Researcher: The target is an NADP-dependent oxidoreductase from Actinomycetes, an enzyme family that uses NADPH to move electrons. What chemical problem does the site pose for a small helical binder?

Modeller: It asks for several things at once. One part is greasy, with the target's L43, I47, M56 and L66 close together, but K46 and R91 bring positive charge nearby. Another part is a loop running from V245 to A252, rich in small residues, where much of what a binder can reach is backbone. Between them lie P237, Q238 and Q241, which mix flat and polar surface. A binder has to bury its apolar side chains without leaving polar groups unsatisfied.

Here is the target sequence: MPEAIAFATYGDPEVLQPTGIDVPEPDPDQVRIAVRAVGVNPLDWKIRSGAMVTAMPVTLPHIPGLEFAGTVESVGDGVGDLAAGDEVFGRAPSAYASLLLADTARLRRRPDDLDVRRAAGLPVAAEAAHRALTELQVAAGETVLVHGAGGAVGNLAVQFALESGAHVVGTAGERERERLTRLGATQVTYGNGWADRVRAAAPGGVAAVLDASGADVLGESVRLVGGPARVLTLADPQAAQSLGVRFSSGAADEERTGEALDRVLALHRRGTLDVPLHEPIPLAGAARAHRAGEAGGLDGKLVLTVR

And here is the 69-residue minibinder we start from: MTEEEKKQLGKFLSEVLEVFGFFPQPPEAKEANRKRFDAFSDEVKEEIKKIAENNEDVKKMLKKILGEE

In silico complex, binder last:
């Protein structure tokens, strides 16, 4: 019997409980997936806690999850480019489950040499990073500042920007220095004095800023670039509105998941994809994963394993 | 606009935009956000429309909330 993790009431992580599920046959342009791994994202616990109830009331009981890796179990009518047994990863709702439905537009084949747990943690962050850099129009030879370069989104943004030929400065914790340097970026420690450290690291200036941190950095970022037009945040819409800075959320019907996964796969083929993972947690340990994520300070992306 | 209205506008935009891009909105969420929008004064509604002129995500959000997709 397919199993999921759901919550029947908003509350602390302990509201996450196993439940049996019934997943229907896929509609056209859908596939049904035997899930191997599930990415965990802050939105998952924001919804569980009730923090988002005014903006996103959900039907209870609710199965969290936005991204997965797994094996095609069956295909909907008209799906010709996928078959049962194909390994895939992508975005789908209700992903904290052993079985789910996914739209074919929001997934790609997973190569055998891309670890399934790593693959499950990529789609949401890759889409956000790809969309932000595209909207910023980052070009080869430009210097881009990425705030939050140690986090899931910021890490992929660094790698995508470097792949495009940009010079990258990333604000991150000191523990990220070695990794960011290996990628070809310059690490600058966040916090007081960060803007002066960026000026020292990039004396030719900064052409664009991507904020994946949500820290109080947008004001100084606008001053650093010389205006708000090439500053974008994924994390602080209130400050963006007051400063005239772009906020990018990515509408679901205009999201760029397919393009972003193609960029991830290109990095993987080059051997340069670097995706730090936290020690994986079994699906049944979803509450433990949420406690760890809410506490912060993790060494990598949280992923839940099925089986 | 009053300071309270500025806070409620910011809260509305940040909350709705954060979830907007992940998947189709459940009917409950669309209805709830339409009601929040409708509860704003005409002055705040006009400010949201002005912001939308220069922010594609806000423009798309309004189209979906107002049923103009």
């Amino acid at each position: 019997m397919p199993e999921a993790i759901a919550f029947a009431t908003y509350g602390d992580p302990e509201v996450l409980q196993p439940t049996g599920i019934d997943v229907p046959e896929p509609d056209p342009d859908q596939v049904r997936i035997a899930v191997r791994a599930v990415g965990v994202n802050p939105l998952d616990w924001k919804i569980r806690s009730g923090a988002m109830v005014t903006a996103m009331p959900v039907t209870l009981p609710h199965i969290p999850g936005l991204e997965f890796a797994g094996t095609v179990e069956s295909v909907g009518d008209g799906v010709g480019d996928l078959a049962a047994g194909d390994e895939v990863f992508g975005r789908a709702p209700s992903a904290y489950a052993s079985l789910l439905l996914a739209d074919t537009a929001r997934l790609r084949r997973r190569p055998d040499d891309l670890d399934v747990r790593r693959a499950a943690g990529l789609p949401v962050a890759a889409e956000a990073a790809h969309r932000a850099l595209t909207e910023l129009q980052v070009a080869a030879g430009e210097t881009v500042l990425v705030h939050g370069a140690g986090g899931a989104v910021g890490n992929l943004a660094v790698q995508f920007a470097l792949e495009s030929g940009a010079h990258v400065v990333g604000t991150a914790g000191e523990r990220e220095r070695e990794r960011l340097t290996r990628l070809g970026a310059t690490q600058v420690t966040y916090g007081n004095g960060w803007a002066d450290r960026v000026r020292a690291a990039a004396p030719g200036g900064v052409a664009a800023v991507l904020d994946a941190s949500g820290a109080d950095v947008l004001g100084e970022s606008v001053r650093l670039v010389g205006g708000p037009a090439r500053v974008l945040t994924l994390a602080d819409p209130q400050a963006a509105q007051s400063l005239g800075v772009r906020f990018s959320s990515g509408a679901a019907d205009e999201e760029r998941t397919g393009e972003a996964l193609d960029r991830v796969l290109a990095l993987h083929r080059r051997g340069t994809l670097d995706v730090p993972l936290h020690e994986p947690i079994p699906l049944a340990g979803a509450a433990r994963a949420h406690r760890a994520g809410e506490a912060g300070g993790l060494d990598g992306k949280l992923v839940l394993t099925v089986r | 606009m009053t300071e309270e209205e500025k806070k409620q506008l910011g809260k509305f935009l940040s909350e709705v935009l954060e979830v907007f891009g992940f998947f189709p909105q459940p009917p409950e969420a669309k209805e709830a956000n339409r009601k929040r929008f409708d509860a704003f004064s005409d002055e705040v509604k006009e400010e949201i429309k002005k912001i939308a002129e220069n922010n594609e995500d806000v423009k798309k959000m309004l189209k979906k909330i107002l049923g103009e997709e």

Researcher: How far can I trust what you tell me about it?

Modeller: Treat all of it as computed: the structures are models, and every verdict on binding is a prediction drawn from a modelled interface, not a measurement. The starting design has no reliably predicted placement on the target, so at first there are no contacts to reason from.

Researcher: Take E to L at position 18, in helix 1, together with N to G at position 33, in helix 2. Should I expect this pair to leave binding intact, or change it?

Modeller: Change it, for the worse, according to the prediction. The starting design stays the best design so far. Neither it nor the variant has a dependable pose, so contacts can't explain the drop. The pair removes a negative charge and a polar side chain, but which loss matters, if either, is open.

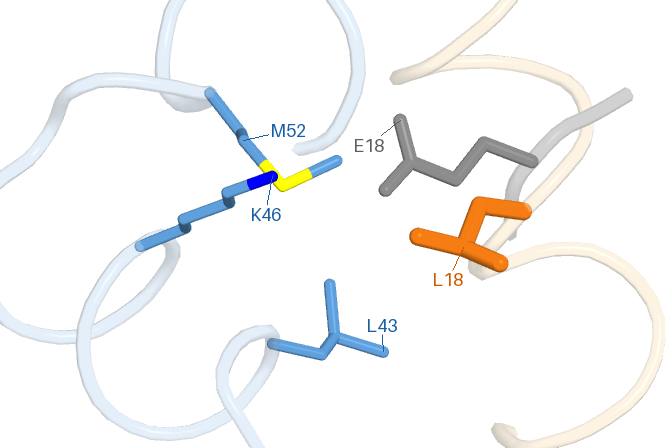
Close-up of E to L at position 18, with the old side chain in gray, the new one in orange and the target's L43, K46 and M52 in blue. Each close-up shows one of several predicted models, with close polar atoms joined by dashes; a bond that most other predictions lack is treated as absent in the text.

Researcher: From the same start, E to P at position 15 in helix 1 and F to M at position 23, in the loop after that helix. Does the binder bind better?

Modeller: No, worse, as predicted, and the start is kept. Again there is no trustworthy pose on either side. Proline fits poorly inside a helix, so a disturbed helix 1 is a plausible reason, though the swap at position 23 could contribute too.

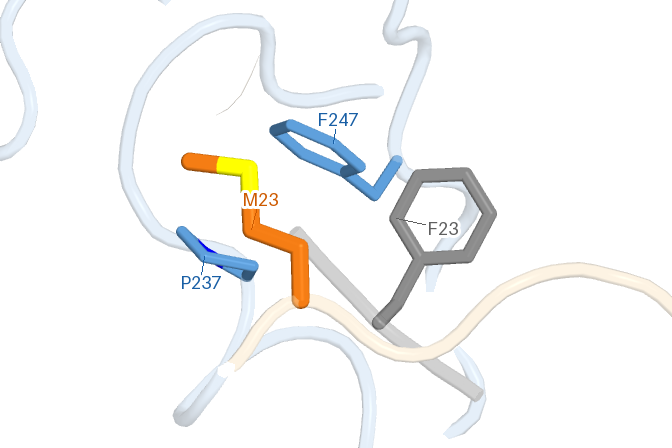
Close-up of F to M at position 23, the old binder laid onto the new pose, with the target's P237 and F247 drawn.

Researcher: Now a gentler change at 15, E to D, which keeps the charge, along with N to M at position 33. How would you characterise the effect?

Modeller: Unfavourable: predicted binding suffers, and the start still stands. The contacts give no explanation, since neither design is placed reliably. Aspartate is shorter than glutamate and methionine loses asparagine's polarity, but the variant doesn't separate the two.

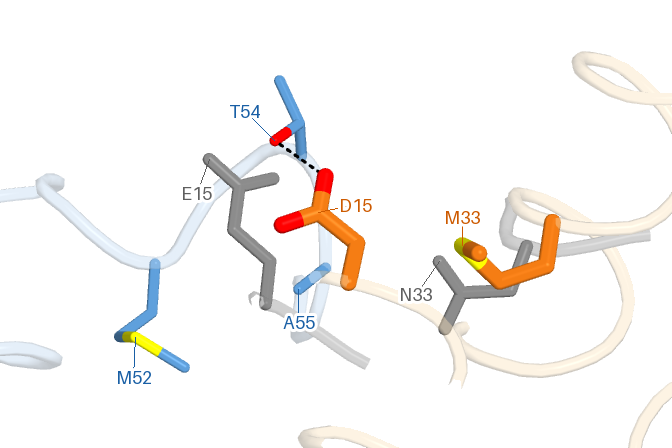
Close-up of E to D at position 15 and N to M at position 33, with the target's M52, T54 and A55 drawn.

Researcher: Next, F to I at position 23 with A to T at position 32, in helix 2. Intact, or changed?

Modeller: Changed, for the worse, in the prediction; the start is retained. Isoleucine keeps the greasy character at 23 but drops the aromatic ring. With no dependable pose before or after, I can't say whether that is the cause.

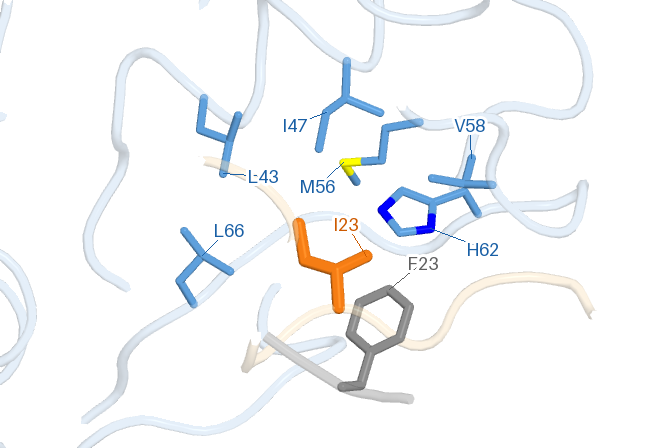
Close-up of F to I at position 23, the old binder laid onto the new pose, with the target's L43, I47, M56, V58, H62 and L66 drawn.

Researcher: Three swaps, then: L to H at position 13 in helix 1, F to W at position 23, and N to L at position 33. Does this variant bind better?

Modeller: No, it is predicted to bind worse, and the start remains the reference. Tryptophan keeps an aromatic ring at 23, so aromaticity alone doesn't rescue this combination. The contacts are silent here as well, and the three swaps can't be told apart.

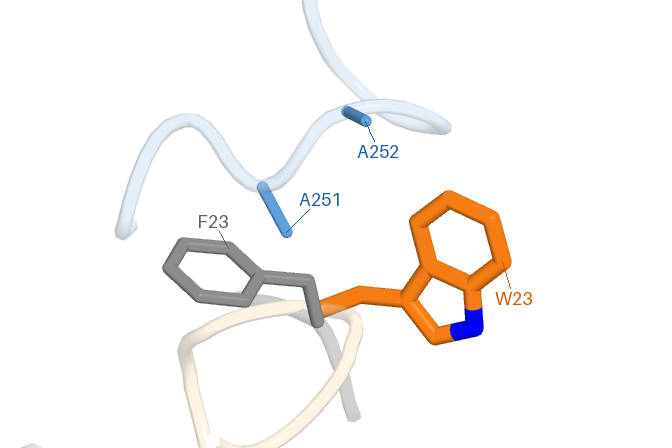
Close-up of F to W at position 23, the old binder laid onto the new pose, with the target's A251 and A252 drawn.

Researcher: Moving to the other end of the binder: I to L at position 51 in helix 3, and N to Y at position 55, in the loop after it. What is the effect?

Modeller: Favourable: predicted binding improves, and this variant becomes the best design so far. It also has a pose clear enough to read. Y55 lies against the target's A240, Q241, R246 and F247, while its side chain hydrogen-bonds to the backbone of A240, Q241 and V245. L51 rests on P237 and Q241, and its own backbone hydrogen-bonds to Q241. Tyrosine offers both a ring and a hydroxyl, which plausibly suits this mixed surface, but the two swaps came together and share the credit.

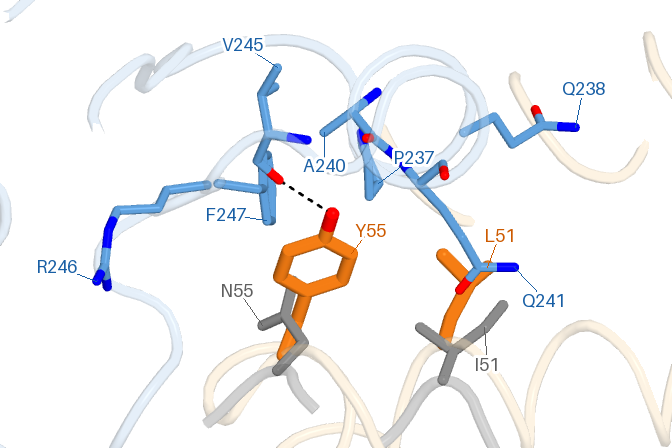
Close-up of N to Y at position 55 and I to L at position 51, with the target's P237, Q238, A240, Q241, V245, R246 and F247 drawn.

Researcher: Building on that, G to T at position 21, near the end of helix 1, and L back to I at position 51. Does binding stay intact?

Modeller: No, it changes, for much the worse in the prediction, so neither swap is carried forward. Before them, G21 makes a backbone hydrogen bond to the target's R91 and L51 covers P237 and Q241. The variant has no reliable pose in which to find those contacts. Leucine and isoleucine are equally greasy, so polarity doesn't explain the fall, and the pair leaves the blame unassigned.

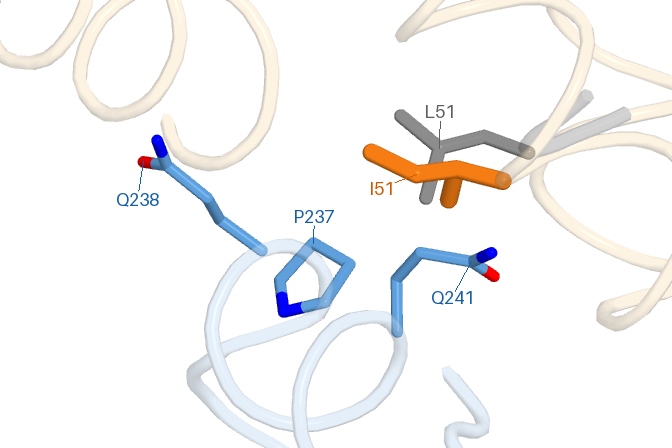
Close-up of L to I at position 51, with the target's P237, Q238 and Q241 drawn.

Researcher: What about V to I at position 16 and F to W at position 22, both in helix 1, plus K to N at position 64 in helix 4? Better binding?

Modeller: No, far worse by the prediction, and the best design is unchanged. In it, F22 sits among the target's L43, L66, R91 and V124, K64 forms a salt bridge with D253, and V16 only grazes A55. Asparagine carries no charge, so it can't keep that salt bridge, which may be part of the cost. Tryptophan's extra bulk at 22 is another candidate.

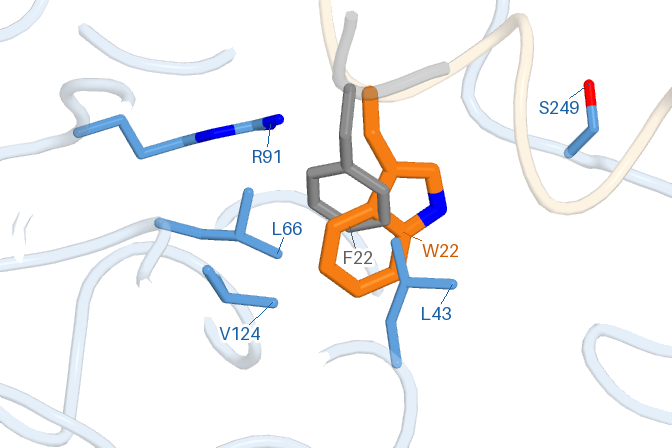
Close-up of F to W at position 22, with the target's L43, L66, R91, V124 and S249 drawn.

Researcher: Try L to H at position 9 in helix 1, E to K at position 47 in helix 3, and Y to F at position 55. How does that combination fare?

Modeller: Unfavourably: predicted binding suffers badly, and the variant is dropped. L9 had been resting on the target's Q238, E47 hydrogen-bonding to Q241, and Y55 making its contacts with the loop. Phenylalanine keeps the ring but has no hydroxyl, so it can't make tyrosine's side-chain hydrogen bonds. That fits the result, though the other two swaps may also weigh on it.

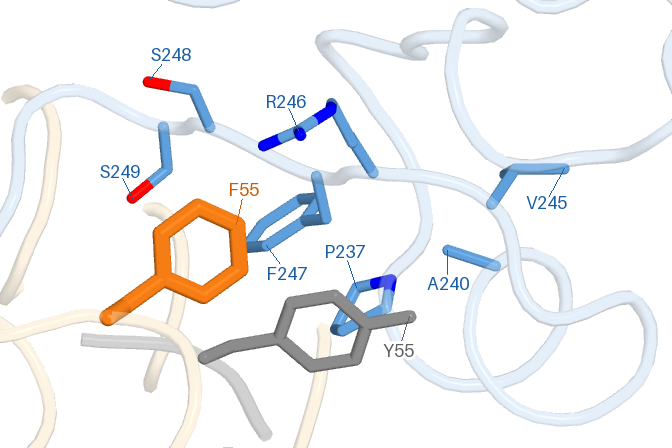
Close-up of Y to F at position 55, the variant laid onto the earlier design's pose, with the target's P237, A240, V245, R246, F247, S248 and S249 drawn.

Researcher: And Y to N at position 55, with E to D at position 15? Should I expect a change?

Modeller: Yes, for the worse, and by a large predicted margin; the best design stays. There, E15 touches the target's M52 and hydrogen-bonds to T54. Asparagine is polar but small and has no ring, so it probably can't cover the surface Y55 covers. The shorter acid at 15 may cost something as well.

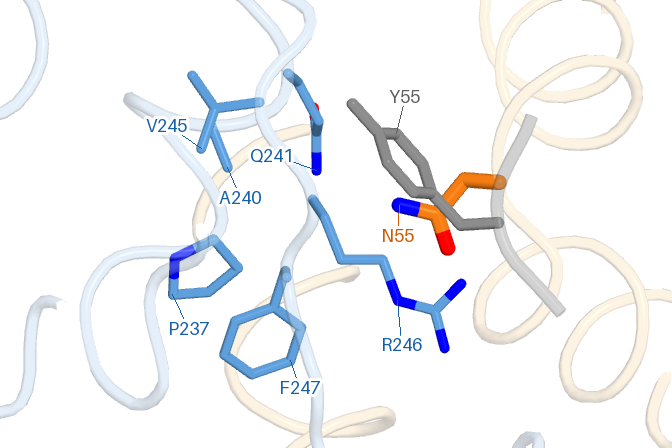
Close-up of Y to N at position 55, with the target's P237, A240, Q241, V245, R246 and F247 drawn.

Researcher: Then L to R at position 51 and D to Q at position 57, at helix 4. Does the binder do better?

Modeller: No, much worse, the model predicts, and nothing is carried over. D57 is busy in the best design: its side chain hydrogen-bonds to S249 and to the backbone of S249, G250 and A252, and it lies against S249 and A251. Glutamine is longer and uncharged, so it may not replace that network. Meanwhile, arginine puts a charge where L51 had greasy contact with P237 and Q241.

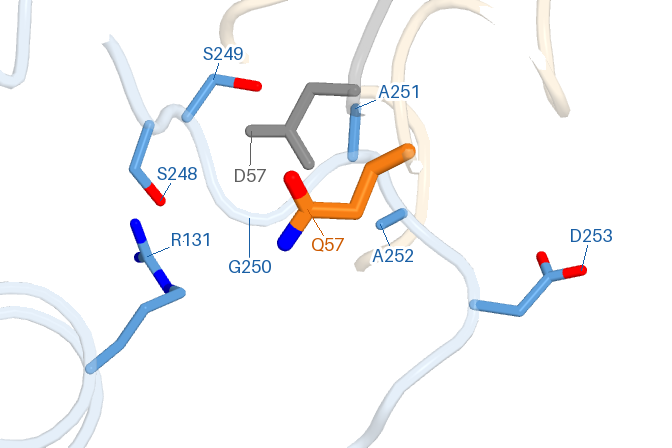
Close-up of D to Q at position 57, the variant laid onto the earlier design's pose, with the target's R131, S248, S249, G250, A251, A252 and D253 drawn.

Researcher: F to G at position 20 in helix 1, with F to I at position 23 again. What is the effect?

Modeller: Strongly unfavourable in the prediction, so the best design holds. F20 had been touching the target's A251, and F23 filling space beside I47, M56 and L66. Glycine has no side chain to offer, and isoleucine is smaller than phenylalanine. Lost apolar contact is the likely reason, without a way to divide it between the two.

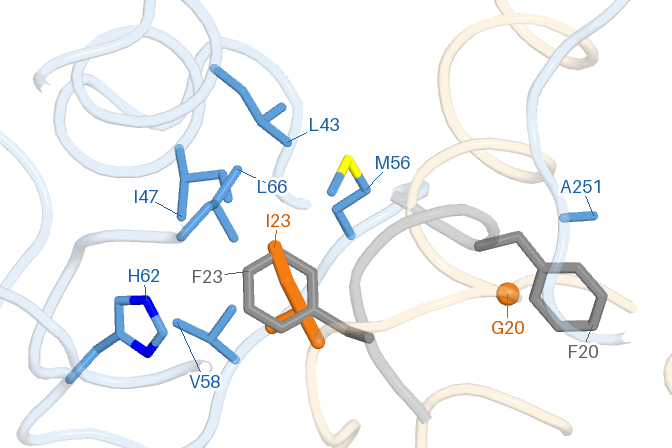
Close-up of F to I at position 23 and F to G at position 20, with the target's L43, I47, M56, V58, H62, L66 and A251 drawn.

Researcher: G to T at position 21 once more, this time with F to Y at position 23. Intact, or changed?

Modeller: Changed, for the better, by prediction, and this is the new best design so far. Y23 keeps the old contacts with the target's I47, M56 and L66 and adds L43 and H62. T21 gives up the backbone hydrogen bond to R91, but its side chain bonds to the backbone of S249 and A251 and it touches G250. F20 loses A251 and R36 loses its hydrogen bond to T54, so the gain isn't free. Tyrosine's ring plus hydroxyl plausibly suits a greasy pocket with a histidine at its edge.

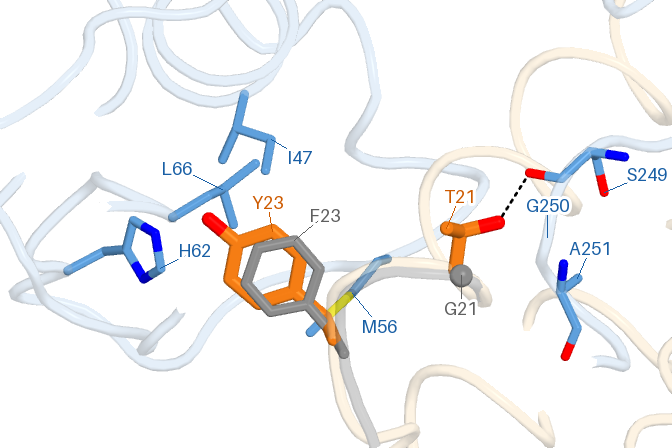
Close-up of F to Y at position 23 and G to T at position 21, with the target's I47, M56, H62, L66, S249, G250 and A251 drawn.

Researcher: From there, T to S at position 21 and F to Y at position 22. Is binding better?

Modeller: No, about the same, as modelled, so the pair isn't adopted. Y22 keeps all of F22's neighbours: L43, L66, R91 and V124. S21 still reaches the backbone of S249 with its side chain and regains the backbone bond to R91, but loses A251 and G250. A29 also lets go of M56. Both swaps preserve the key features, a hydroxyl at 21 and a ring at 22, which may be why little changes.

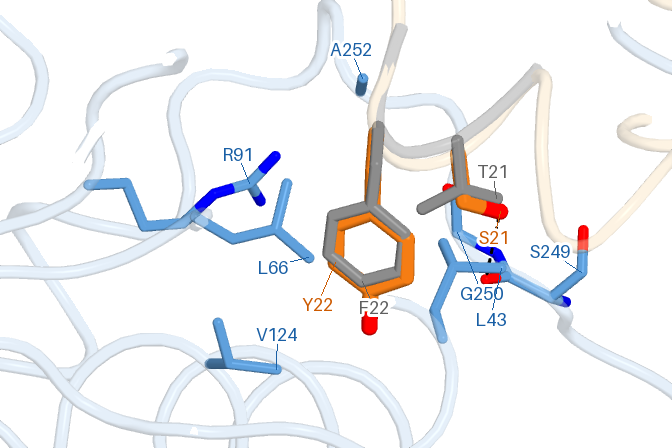
Close-up of F to Y at position 22 and T to S at position 21, with the target's L43, L66, R91, V124, S249, G250 and A252 drawn.

Researcher: M to Q at position 1, at the loose start of the chain, and Y to V at position 55?

Modeller: Unfavourable, with a large predicted loss, and the best design is kept. M1 has only a marginal touch on the target's Q238, whereas Y55 holds its full set of contacts. Valine has neither ring nor hydroxyl, so the swap at 55 looks the likelier culprit, although the variant doesn't prove it.

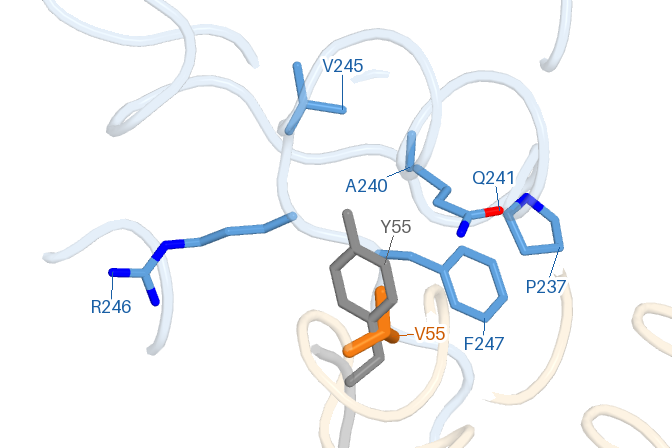
Close-up of Y to V at position 55, with the target's P237, A240, Q241, V245, R246 and F247 drawn.

Researcher: Now E to Q at position 28 in helix 2, L to I at position 51, and K to Y at position 60 in helix 4. Does this leave binding as it was?

Modeller: No, it changes it, for the better, the prediction says, and all three swaps are carried forward. Q28 hydrogen-bonds to the target's T59, where E28 had no lasting contact. Y60 touches A251 as well as A252. I51 is the concession: it keeps Q241 but loses P237, Q238 and the backbone hydrogen bond. Elsewhere, A29 and A32 gain P57 and R36 regains T54, while L13 loses Q238 and E47 loses Q241. The larger Y60 may help cover the loop, but the gain belongs to the set.

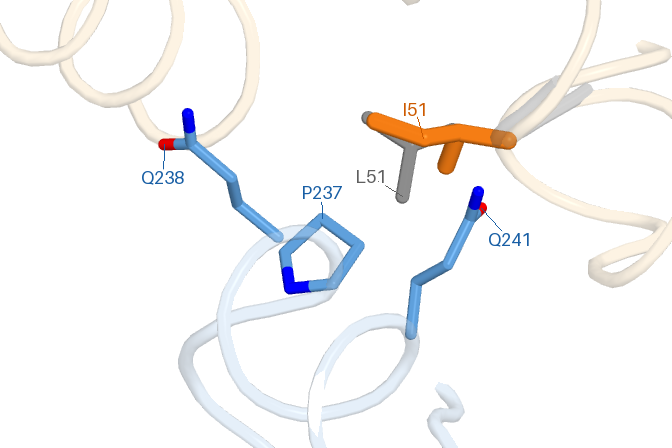
Close-up of L to I at position 51, with the target's P237, Q238 and Q241 drawn.

Researcher: So which design comes out on top, and how does it differ from the start?

Modeller: That last variant is the overall best, predicted to bind far better than the start, with a clearly resolved interface. It differs by T21, Y23, Q28, Y55 and Y60; position 51 has gone to leucine and back to isoleucine.

The final sequence is: MTEEEKKQLGKFLSEVLEVFTFYPQPPQAKEANRKRFDAFSDEVKEEIKKIAENYEDVKYMLKKILGEE

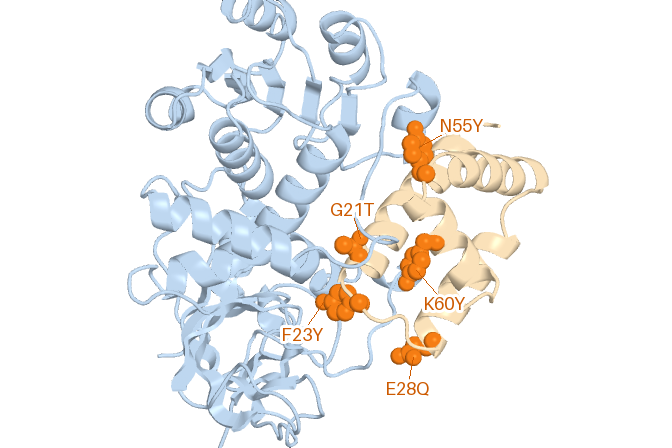
The whole final complex, with the target in pale blue, the binder in pale orange and the side chains that differ from the start as orange spheres.

Researcher: What does this target want from a binder, then?

Modeller: The predictions favor an aromatic residue with a hydroxyl at position 55, to cover the target's A240, Q241, R246 and F247 and bond to the loop backbone. Phenylalanine, asparagine and valine there all sit in variants that fall far behind, though always with other swaps.

Position 23 faces the greasy pocket of L43, I47, M56, H62 and L66. Tyrosine is favored; methionine, isoleucine and tryptophan appear only in losing sets. At 22, phenylalanine or tyrosine seems acceptable, while tryptophan is a risk. At 21, a small hydroxyl residue looks suitable, but threonine appears in both a losing and a winning pair, so its partners matter.

Keep the acid at 57 for the S249 to A252 stretch, and E18 for its salt bridge with the target's K46. E15 and N33 are also best left alone: N33 bonds to the backbone of A55, and every variant that changes either one loses. Q28 and Y60 look useful, but each is seen only in company.

Position 51 tolerates leucine or isoleucine, depending on its partners, and arginine there looks unwise. In short, the predictions favor tyrosines where grease meets exposed backbone and an acid at the small-residue loop. They advise against trimming rings, dropping hydroxyls or placing new charge on the greasy contacts.